# Designing a minibinder against a universal stress protein

The target is a universal stress protein from Hymenobacteraceae, and the sequence shown may be only one domain of it. Proteins of this family are widespread in bacteria, and many are linked to survival under stress.

Target sequence: MLVAVDADAFTLNAATRALTPLLGAWSAAYSVVHVTARDDSPGLQGQLALNHLRASGLLPATVPLELYEAPSVEPAAGVLATLDDTRADLLVLIARPRSFLGQLFHRSVTAHILRGCWVPVLLLPAEA

The binder is a minibinder of 63 residues, built from a helix, two short strands and a second helix.

Starting design: RERALRRLARKARRMVARLKEPPEEPVYVYIPEDGRISEFVIAASQIPELGEIMADYFREVRQ

The predicted pose of the binder on its target:
Amino acid sequence: MLVAVDADAFTLNAATRALTPLLGAWSAAYSVVHVTARDDSPGLQGQLALNHLRASGLLPATVPLELYEAPSVEPAAGVLATLDDTRADLLVLIARPRSFLGQLFHRSVTAHILRGCWVPVLLLPAEA
Amino acid sequence: RERALRRLARKARRMVARLKEPPEEPVYVYIPEDGRISEFVIAASQIPELGEIMADYFREVRQ
Repeated sequence: MLVAVDADAFTLNAATRALTPLLGAWSAAYSVVHVTARDDSPGLQGQLALNHLRASGLLPATVPLELYEAPSVEPAAGVLATLDDTRADLLVLIARPRSFLGQLFHRSVTAHILRGCWVPVLLLPAEA
Repeated sequence: RERALRRLARKARRMVARLKEPPEEPVYVYIPEDGRISEFVIAASQIPELGEIMADYFREVRQ
């Protein structure tokens, strides 16, 4: 499966917590694509994204994660290219409100991904 | 692959149709089918059934 995240911390809702054992049962291979809204230091922000994803409890604590970076200028296209490159059969999106500006980016990117996607998408609402 | 997605979407529609109230803290499943994408709003109580229909889908596409 491919998991798309940004660098910010998040927490899971009740439905997502109930889902976490099933994610581990569905896949043994986990790719992570880091999606950034701005021009940041990709190496640092990518590791921060992985740290927050591990801390969330979404995935089994000890599984290896393969990190990919989506270009900041076309993040939706970057996610879809990573989906193709990894041959994942499930895309997982972590969706949350950011600041008012962040909400705009989040919705636009998600809408573009959903229009182009060819596998099931699991969209998990998250909170800061 | 299209056949597996149509079957998954049909099972998801059946599952969601049994929900009597809107979920308070949902997760969302989007299933591409026939050039469109269908949205399913999933309650925590439905997660076990979602798990089974997704497992069936993965088993079918990973053959």

The site on the target is mostly greasy. One side is a helix carrying Ala14, Ala15, Thr16, Ala18, Leu19, Leu22 and Trp26. Beside it runs a strand, Val121 to Pro125, with Leu90 on another strand and Leu114 on a further helix. Loops supply Asn13, Asp89 and the stretch from Cys117 to Pro120. Asp89 is the only acidic residue here.

The starting binder lays its first strand along the target's strand, pairing backbone to backbone at Leu123 and Val121. Its first helix reaches the target's Pro120 through Leu5 and Leu8. Its second helix covers the target's helix and ends near Trp26 and Asp89.

Every structure and every outcome below is computed, not measured. Each variant is compared with the incumbent, the best design so far, and replaces it only if it ranks better.

1. The first variant is A44E + A55D + F58L, all on the binder's second helix. In the starting design, Ala44 touches the target's Ala15, Ala55 sits at the edge of Trp26, and Phe58 lies against Trp26, Asp89 and Leu90. The variant ranks better and becomes the incumbent. Glu44 now reaches Ala14 as well as Ala15, and Asp55 hydrogen-bonds to Trp26. Leu58 keeps Trp26 and Asp89 but gives up Leu90, which the binder's Met54 picks up. The new polar contact at Trp26 may help, but the three replacements arrive together and none can be credited alone.

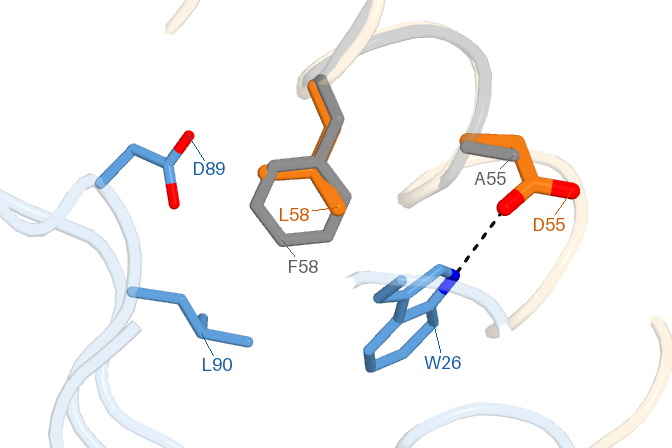
Close-up of F58L and A55D near the target's Trp26, Asp89 and Leu90, with the old side chains in gray, the new ones in orange and the target's residues in blue. Here and below, any dashes link polar atoms that lie close in one sampled model; the discussion ignores those that don't recur across predictions.

2. Next comes R1Y, at the very start of the binder. Arg1 lies in a loop and makes only slight contact with the target's Trp118 and Val119. This variant ranks worse, so the incumbent stays. Tyr1 grazes Ala88 and Asp89 in addition to the two earlier neighbors. Further along, the binder's Tyr57 gains a hydrogen bond to the backbone of Asp89, and Val61 settles against the same residue. On paper the interface has grown, so the contacts do not explain the result.

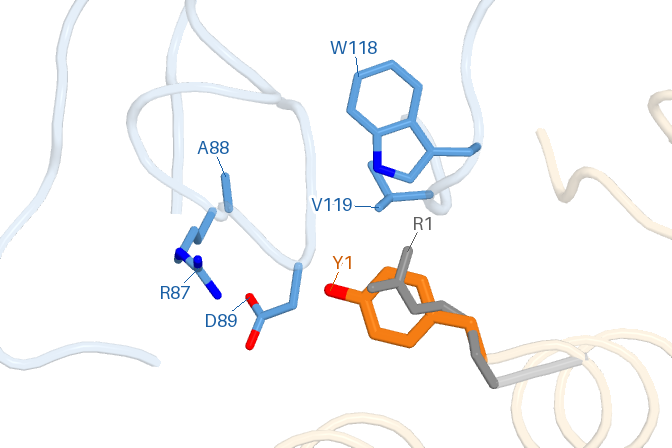
Close-up of R1Y beside the target's Ala88, Asp89, Trp118 and Val119.

3. The Y30I variant changes the middle of the binder's first strand. Tyr30 rests on the target's Leu114 and Leu123, while its backbone pairs with Val121. The result is about level with the incumbent, which is kept. Ile30 preserves every one of those contacts. The likely reading is that this spot needs a greasy side chain more than it needs an aromatic ring.

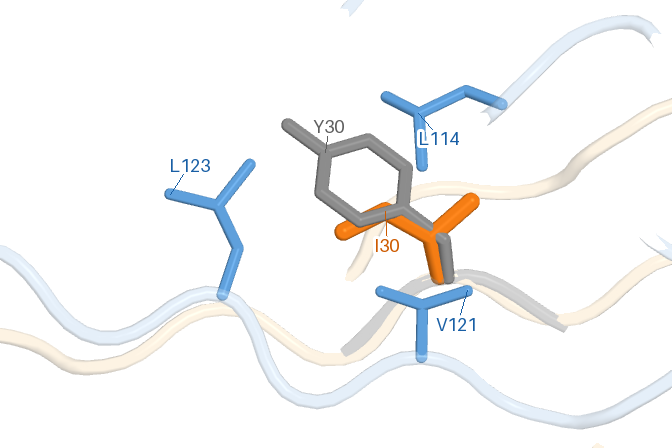
Close-up of Y30I against the target's Leu114, Val121 and Leu123.

4. P26A falls in the loop just before that strand. Pro26 contributes a hydrogen bond from its backbone to the target's Asn13. The replacement makes no real difference to the ranking, and the incumbent carries on. Ala26 makes the same bond. Since the contact belongs to the backbone, the side chain is probably of little importance.

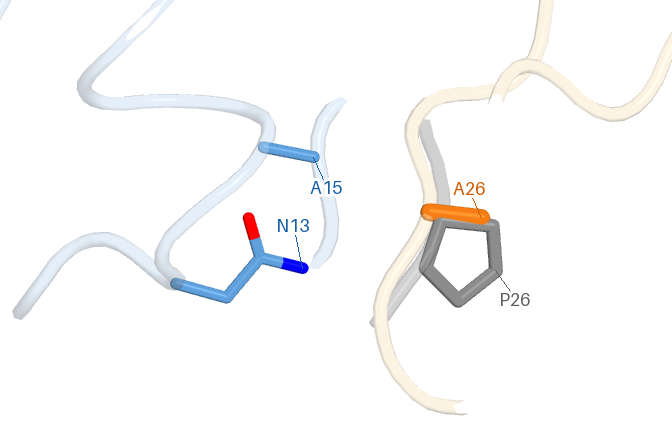
Close-up of P26A near the target's Asn13 and Ala15.

5. Y28L + Y30M + M54Y alters two strand residues and one on the second helix. Tyr28 pairs its backbone with the target's Leu123 and lies against Leu123 and Pro125; Tyr30 covers Leu114 and Leu123; Met54 touches Trp26 and Leu90. The variant ranks far worse and is dropped. Leu28 loses Pro125, while Met30 adds Val121 and Tyr54 adds Pro120 and Leu122. Nearby, the binder's Pro26 loses its bond to Asn13 and Val27 loses Thr16. The larger Tyr54 may disturb the fit, but nothing here separates it from the other two replacements.

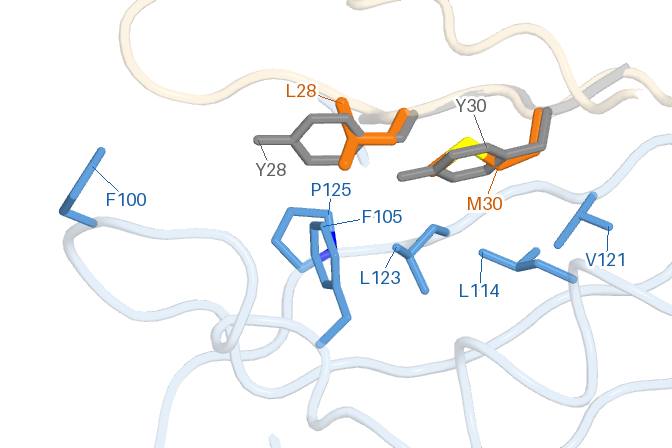
Close-up of Y30M and Y28L around the target's Leu114, Val121, Leu123 and Pro125.

6. E44S + I47A + R62E sits entirely on the binder's second helix. Glu44 touches the target's Ala14 and Ala15, and Ile47 covers Ala18 and Leu19. Arg62 forms a salt bridge with Asp89 and hydrogen-bonds to the backbone of Trp26. Predicted binding is weakened severely, and the incumbent holds. Ser44 retains only Ala15, Ala47 still meets Ala18 and Leu19, and Glu62 merely skirts Ser27. The binder's loop also loses its hold on Asn13 and Ala14. Swapping a positive charge for a negative one near Asp89 is a plausible cause, though the trio does not isolate it.

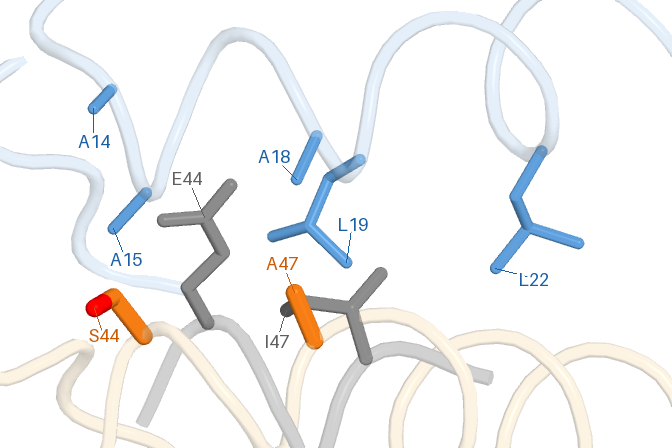
Close-up of I47A and E44S over the target's Ala14, Ala15, Ala18 and Leu19.

7. R1M returns to the first residue, where the incumbent's Arg1 still has only its light contact with the target's Trp118 and Val119. This variant ranks better and becomes the new incumbent. Met1 itself does little, staying near Trp118 alone. Elsewhere, the binder's Tyr57 now hydrogen-bonds to the backbone of Asp89 and Val61 leans on that residue. Those same two gains came with Tyr1, which ranked worse, so they cannot account for the improvement by themselves. The reason remains open.

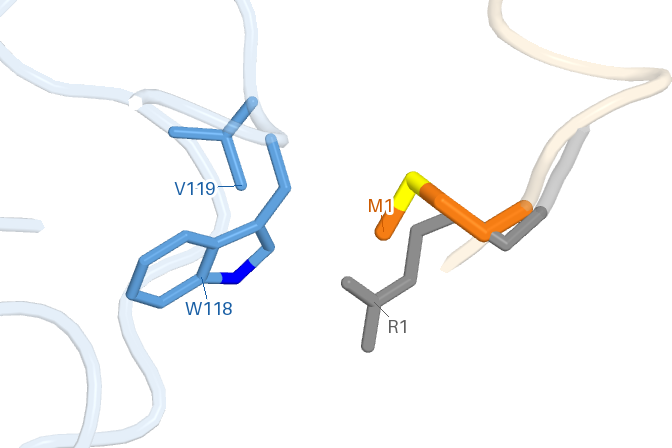
Close-up of R1M beside the target's Trp118 and Val119.

8. L8A + P26A + D55E spreads over the first helix, the loop and the second helix. Leu8 rests on the target's Pro120, Pro26 holds Asn13 through its backbone, and Asp55 hydrogen-bonds to Trp26. The ranking hardly moves, so the incumbent remains. Ala8 no longer reaches the target, while Ala26 keeps its backbone bond. Glu55 keeps the hydrogen bond and also lies against Trp26. The binder's Met54 trades Leu90 for Pro120, which may help offset what Leu8 gave up.

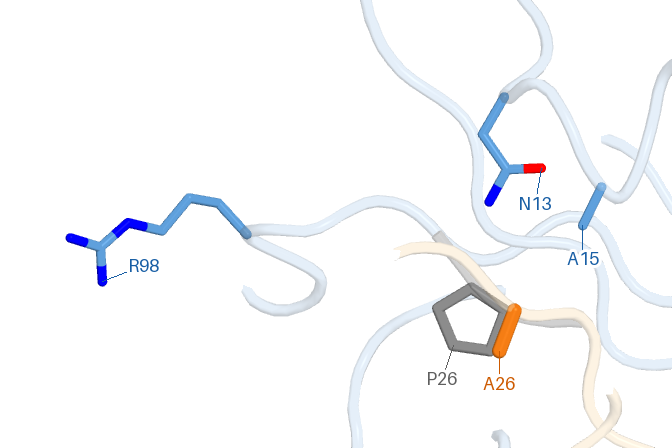
Close-up of P26A near the target's Asn13, Ala15 and Arg98.

9. L8R tests the first helix on its own, again replacing the leucine that sits on the target's Pro120. It ranks worse than the incumbent, which stays in place. Arg8 finds no steady partner, and the binder's neighboring Leu5 also lets go of Pro120. New backbone bonds from the binder's Glu25 to Asn13 and Ala15 do not rescue the design. Losing Leu8 was tolerated within the previous trio, so the likelier problem is a bulky charge beside a greasy patch.

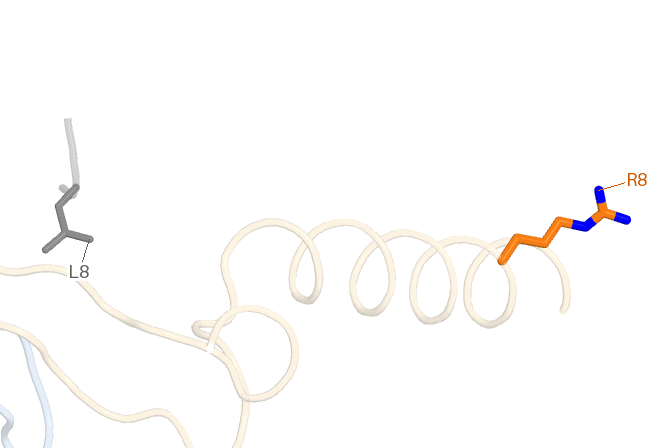
Close-up of L8R, with the old binder laid onto the new pose.

10. R62L isolates the arginine near the end of the second helix, which bridges to the target's Asp89 and hydrogen-bonds to the backbone of Trp26. The variant ranks far worse, and the incumbent is unchanged. Leu62 only brushes Asp89. The binder's Tyr57 and Leu58 lose their contacts with Asp89 too, and Met54 comes away from Leu90. A greasy side chain cannot answer the acid's charge, which probably explains much of the drop.

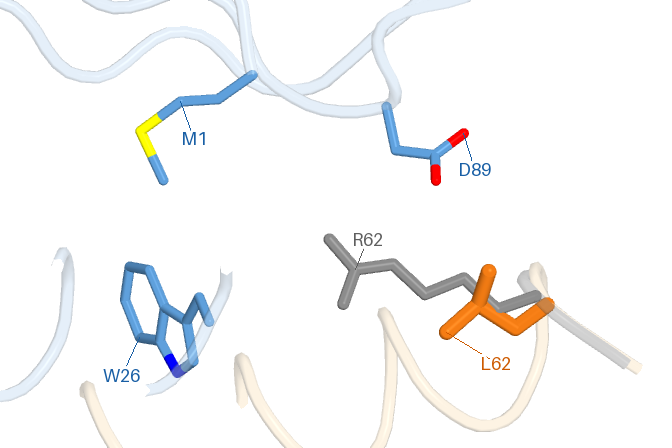
Close-up of R62L near the target's Met1, Trp26 and Asp89.

11. I37G strips the side chain from a residue on the binder's second strand, where Ile37 touches the target's Leu114. The outcome is a near tie, and the incumbent is kept. Gly37 makes no steady contact. The binder's Tyr30 now hydrogen-bonds to the backbone of Leu114 but leaves Leu123, and Val61 drifts off Asp89. Ile37 seems to add little, perhaps because Tyr30 also covers Leu114.

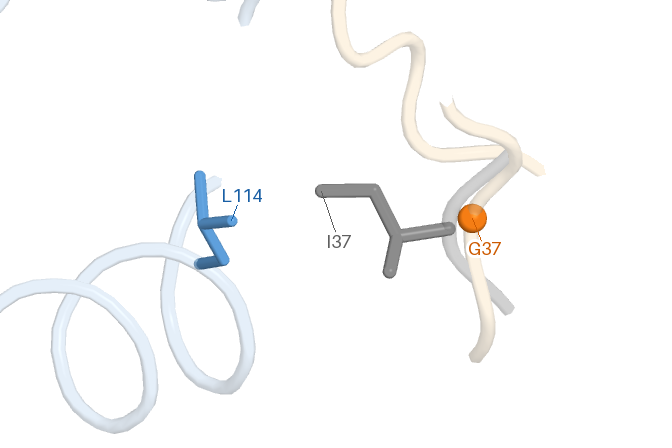
Close-up of I37G near the target's Leu114.

12. V27Q puts a polar side chain at the start of the first strand. Val27 nestles among the target's Ala15, Thr16 and Leu124. Here the variant ranks worse, and the incumbent survives. Gln27 touches Ala15 and Leu19 but loses Thr16 and Leu124. The binder's Tyr28 also loses its side-chain contacts with Leu123 and Pro125, and Pro26 its bond to Asn13. A polar group in a largely greasy pocket is the probable fault.

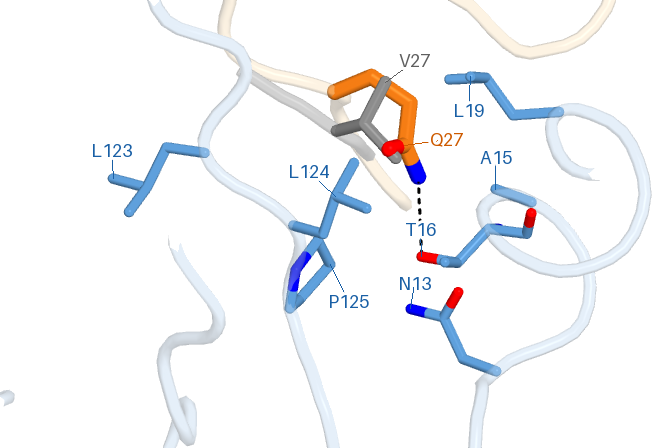
Close-up of V27Q among the target's Ala15, Thr16, Leu19 and Leu124.

13. Y28E + D55W + R62N combines a strand residue with two on the second helix. Tyr28 covers the target's Leu123 and Pro125, Asp55 hydrogen-bonds to Trp26, and Arg62 serves both Asp89 and the backbone of Trp26. This variant is predicted to bind far more weakly, so the incumbent stands. Glu28 keeps its backbone pairing but loses Pro125, and Trp55 spreads over Leu22, Ala25 and Trp26. Asn62 still hydrogen-bonds to Asp89 but has no charge to offer it. That missing charge fits the decline, though the other two replacements may share the blame.

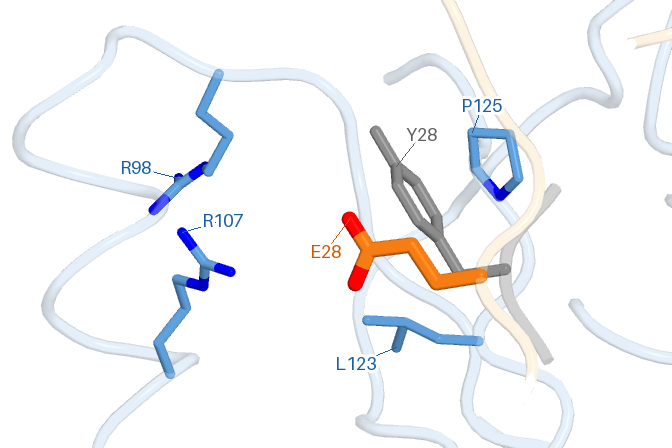
Close-up of Y28E near the target's Arg98, Arg107, Leu123 and Pro125.

14. E25L + Y28L + E44R touches the loop, the strand and the second helix. Glu25 contacts the target's Asn13 and hydrogen-bonds to the backbone of Ala14, Tyr28 covers Leu123 and Pro125, and Glu44 meets Ala14 and Ala15. The variant ranks worse and goes no further. Leu25 has only loose contacts, Leu28 loses Pro125, and Arg44 keeps Ala15 alone. The binder's Val27 also comes away from Thr16 and Leu124. Leucine cannot replace the hydrogen bond of Glu25, which may matter, but the cause is shared among three replacements.

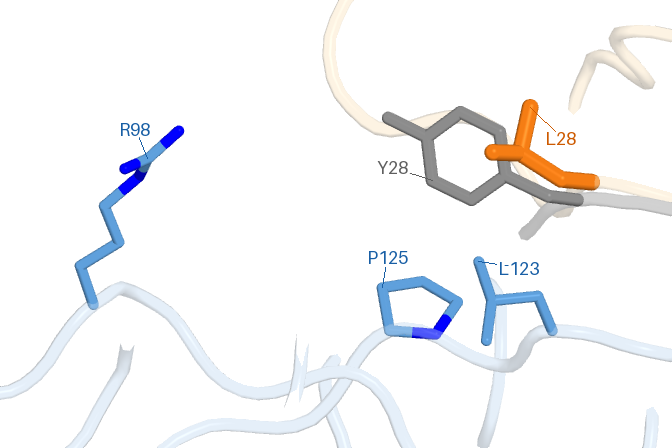
Close-up of Y28L near the target's Arg98, Leu123 and Pro125.

15. R62Q revisits the same arginine, with its salt bridge to the target's Asp89 and its bond to the backbone of Trp26, this time with a polar but uncharged replacement. It ranks worse, and the incumbent remains. Gln62 still hydrogen-bonds to Asp89 but no longer reaches Trp26. The fall is smaller than with leucine, which suggests that polarity recovers part of what arginine provides, but not its charge.

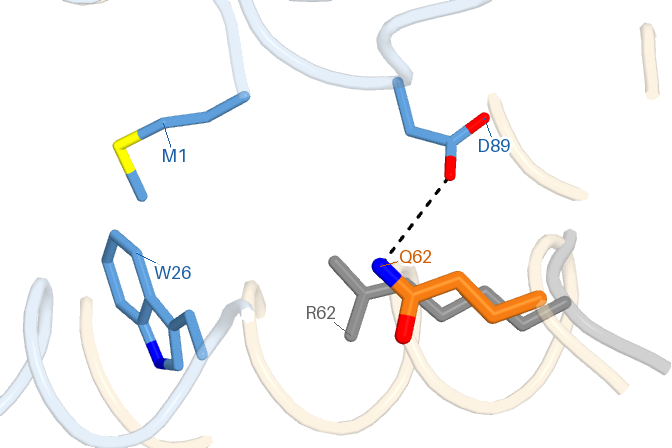
Close-up of R62Q near the target's Met1, Trp26 and Asp89.

16. E44A undoes one of the incumbent's own replacements. Glu44 lies against the target's Ala14 and Ala15. The variant is on a par with the incumbent, which is retained. Ala44 keeps Ala15 and gives up Ala14. With only small alanines opposite, the longer acidic side chain probably has little to gain.

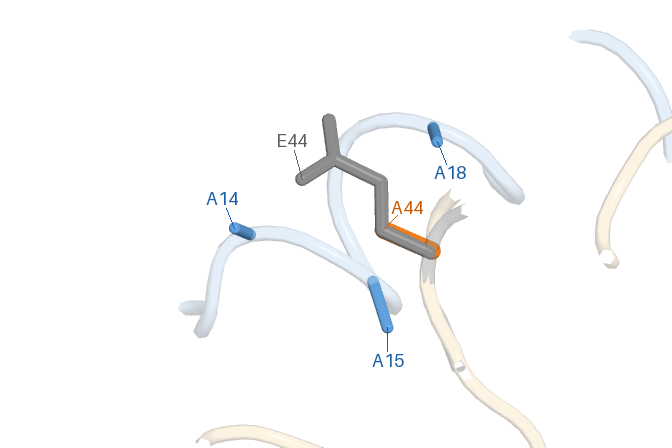
Close-up of E44A over the target's Ala14, Ala15 and Ala18.

17. L8M + Y28A + E44V changes both helices and the first strand. Leu8 sits on the target's Pro120, Tyr28 covers Leu123 and Pro125, and Glu44 touches Ala14 and Ala15. The variant ranks worse, leaving the incumbent in place. Met8 keeps Pro120 and Val44 keeps Ala15, whereas Ala28 loses Pro125. The binder's Pro26 and Val27 also lose their contacts with Asn13 and Thr16. The smaller side chain at position 28 is a reasonable suspect, not a proven one.

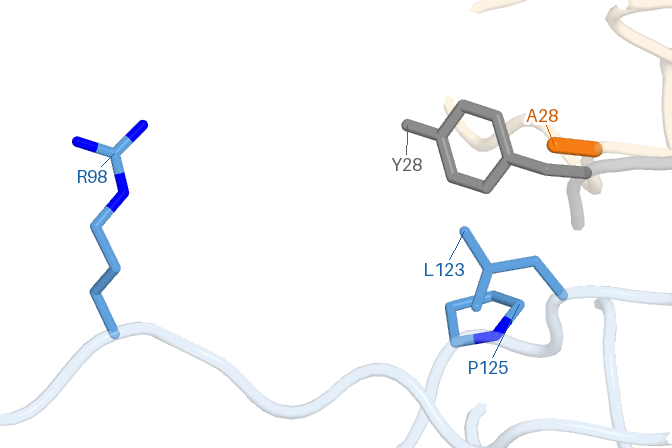
Close-up of Y28A near the target's Arg98, Leu123 and Pro125.

18. L5Q + P32N + P48R adds polar side chains at three places. Leu5 rests on the target's Pro120, Pro32 covers Trp118 and Val119, and Pro48 makes no steady contact. The variant scarcely shifts the ranking, and the incumbent is kept. Gln5 still touches Pro120, adds Val119 and hydrogen-bonds to the backbone of Trp118. Asn32 swaps its old contacts for hydrogen bonds to the backbone of Leu114 and Arg115, while Arg48 stays free. New polar contacts may be balancing the greasy ones lost.

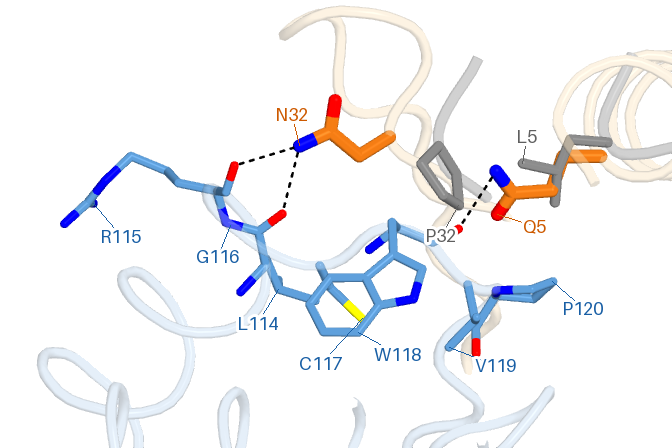
Close-up of P32N and L5Q near the target's Leu114, Arg115, Trp118, Val119 and Pro120.

19. E25H + P32F + L58R spans the loop, the first strand and the second helix. Glu25 holds the target's Asn13 and the backbone of Ala14, Pro32 covers Trp118 and Val119, and Leu58 lies against Trp26 and Asp89. The variant ranks far worse, and the incumbent is not displaced. His25 keeps only Asn13, and Phe32 moves to Arg115. Arg58 hydrogen-bonds to the backbone of Ala25 and Trp26 but leaves Asp89, while the binder's Asp55 loses its bond to Trp26. Those losses may weigh more than the new bonds, but the trio cannot be untangled.

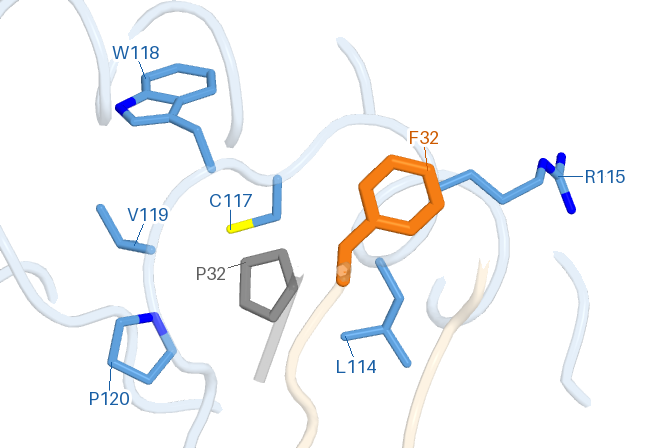
Close-up of P32F near the target's Leu114, Arg115, Trp118 and Val119.

The best design overall is therefore the incumbent set by R1M, which carries R1M + A44E + A55D + F58L relative to the start. It is predicted to bind better than the starting design, and its modelled interface is confident.

Final design: MERALRRLARKARRMVARLKEPPEEPVYVYIPEDGRISEFVIAESQIPELGEIMDDYLREVRQ

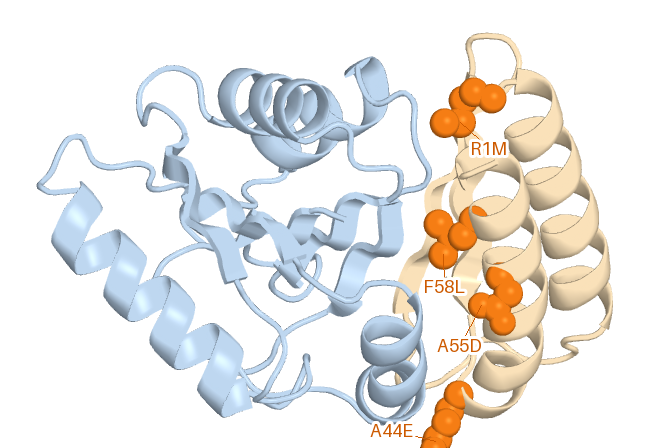
The whole final complex, with the target in pale blue, the binder in pale orange and the side chains that differ from the start as orange spheres.

What does this target want from a binder? Above all, the predictions favor a positive charge facing Asp89. Arginine at binder position 62 is the clearest case: glutamine alone ranks worse, leucine alone far worse, and the variants carrying glutamate or asparagine there also fall far behind, though in company.

The second need is a greasy strand edge against the target's helix and strand. Valine suits position 27, where glutamine ranks worse. Position 30 accepts isoleucine as readily as tyrosine. At position 28, every variant without tyrosine ranks worse or far worse, but always alongside other replacements, so keeping it is prudent rather than proven.

Near Pro120, position 8 should avoid arginine, while alanine is tolerated in one combination. Around Trp26, an acid at position 55 and leucine at position 58 belong to the best design; tryptophan at 55 and arginine at 58 appear only in variants that rank far worse, again with partners. Position 1 prefers methionine to arginine or tyrosine, for reasons the contacts do not show.

Other places are forgiving. Alanine does as well as proline at position 26 and as glutamate at 44, and glycine matches isoleucine at 37. Glutamine at 5, asparagine at 32 and arginine at 48 are tolerated together. The predictions favor leaving the arginine and the greasy strand alone, and using these looser positions for further changes.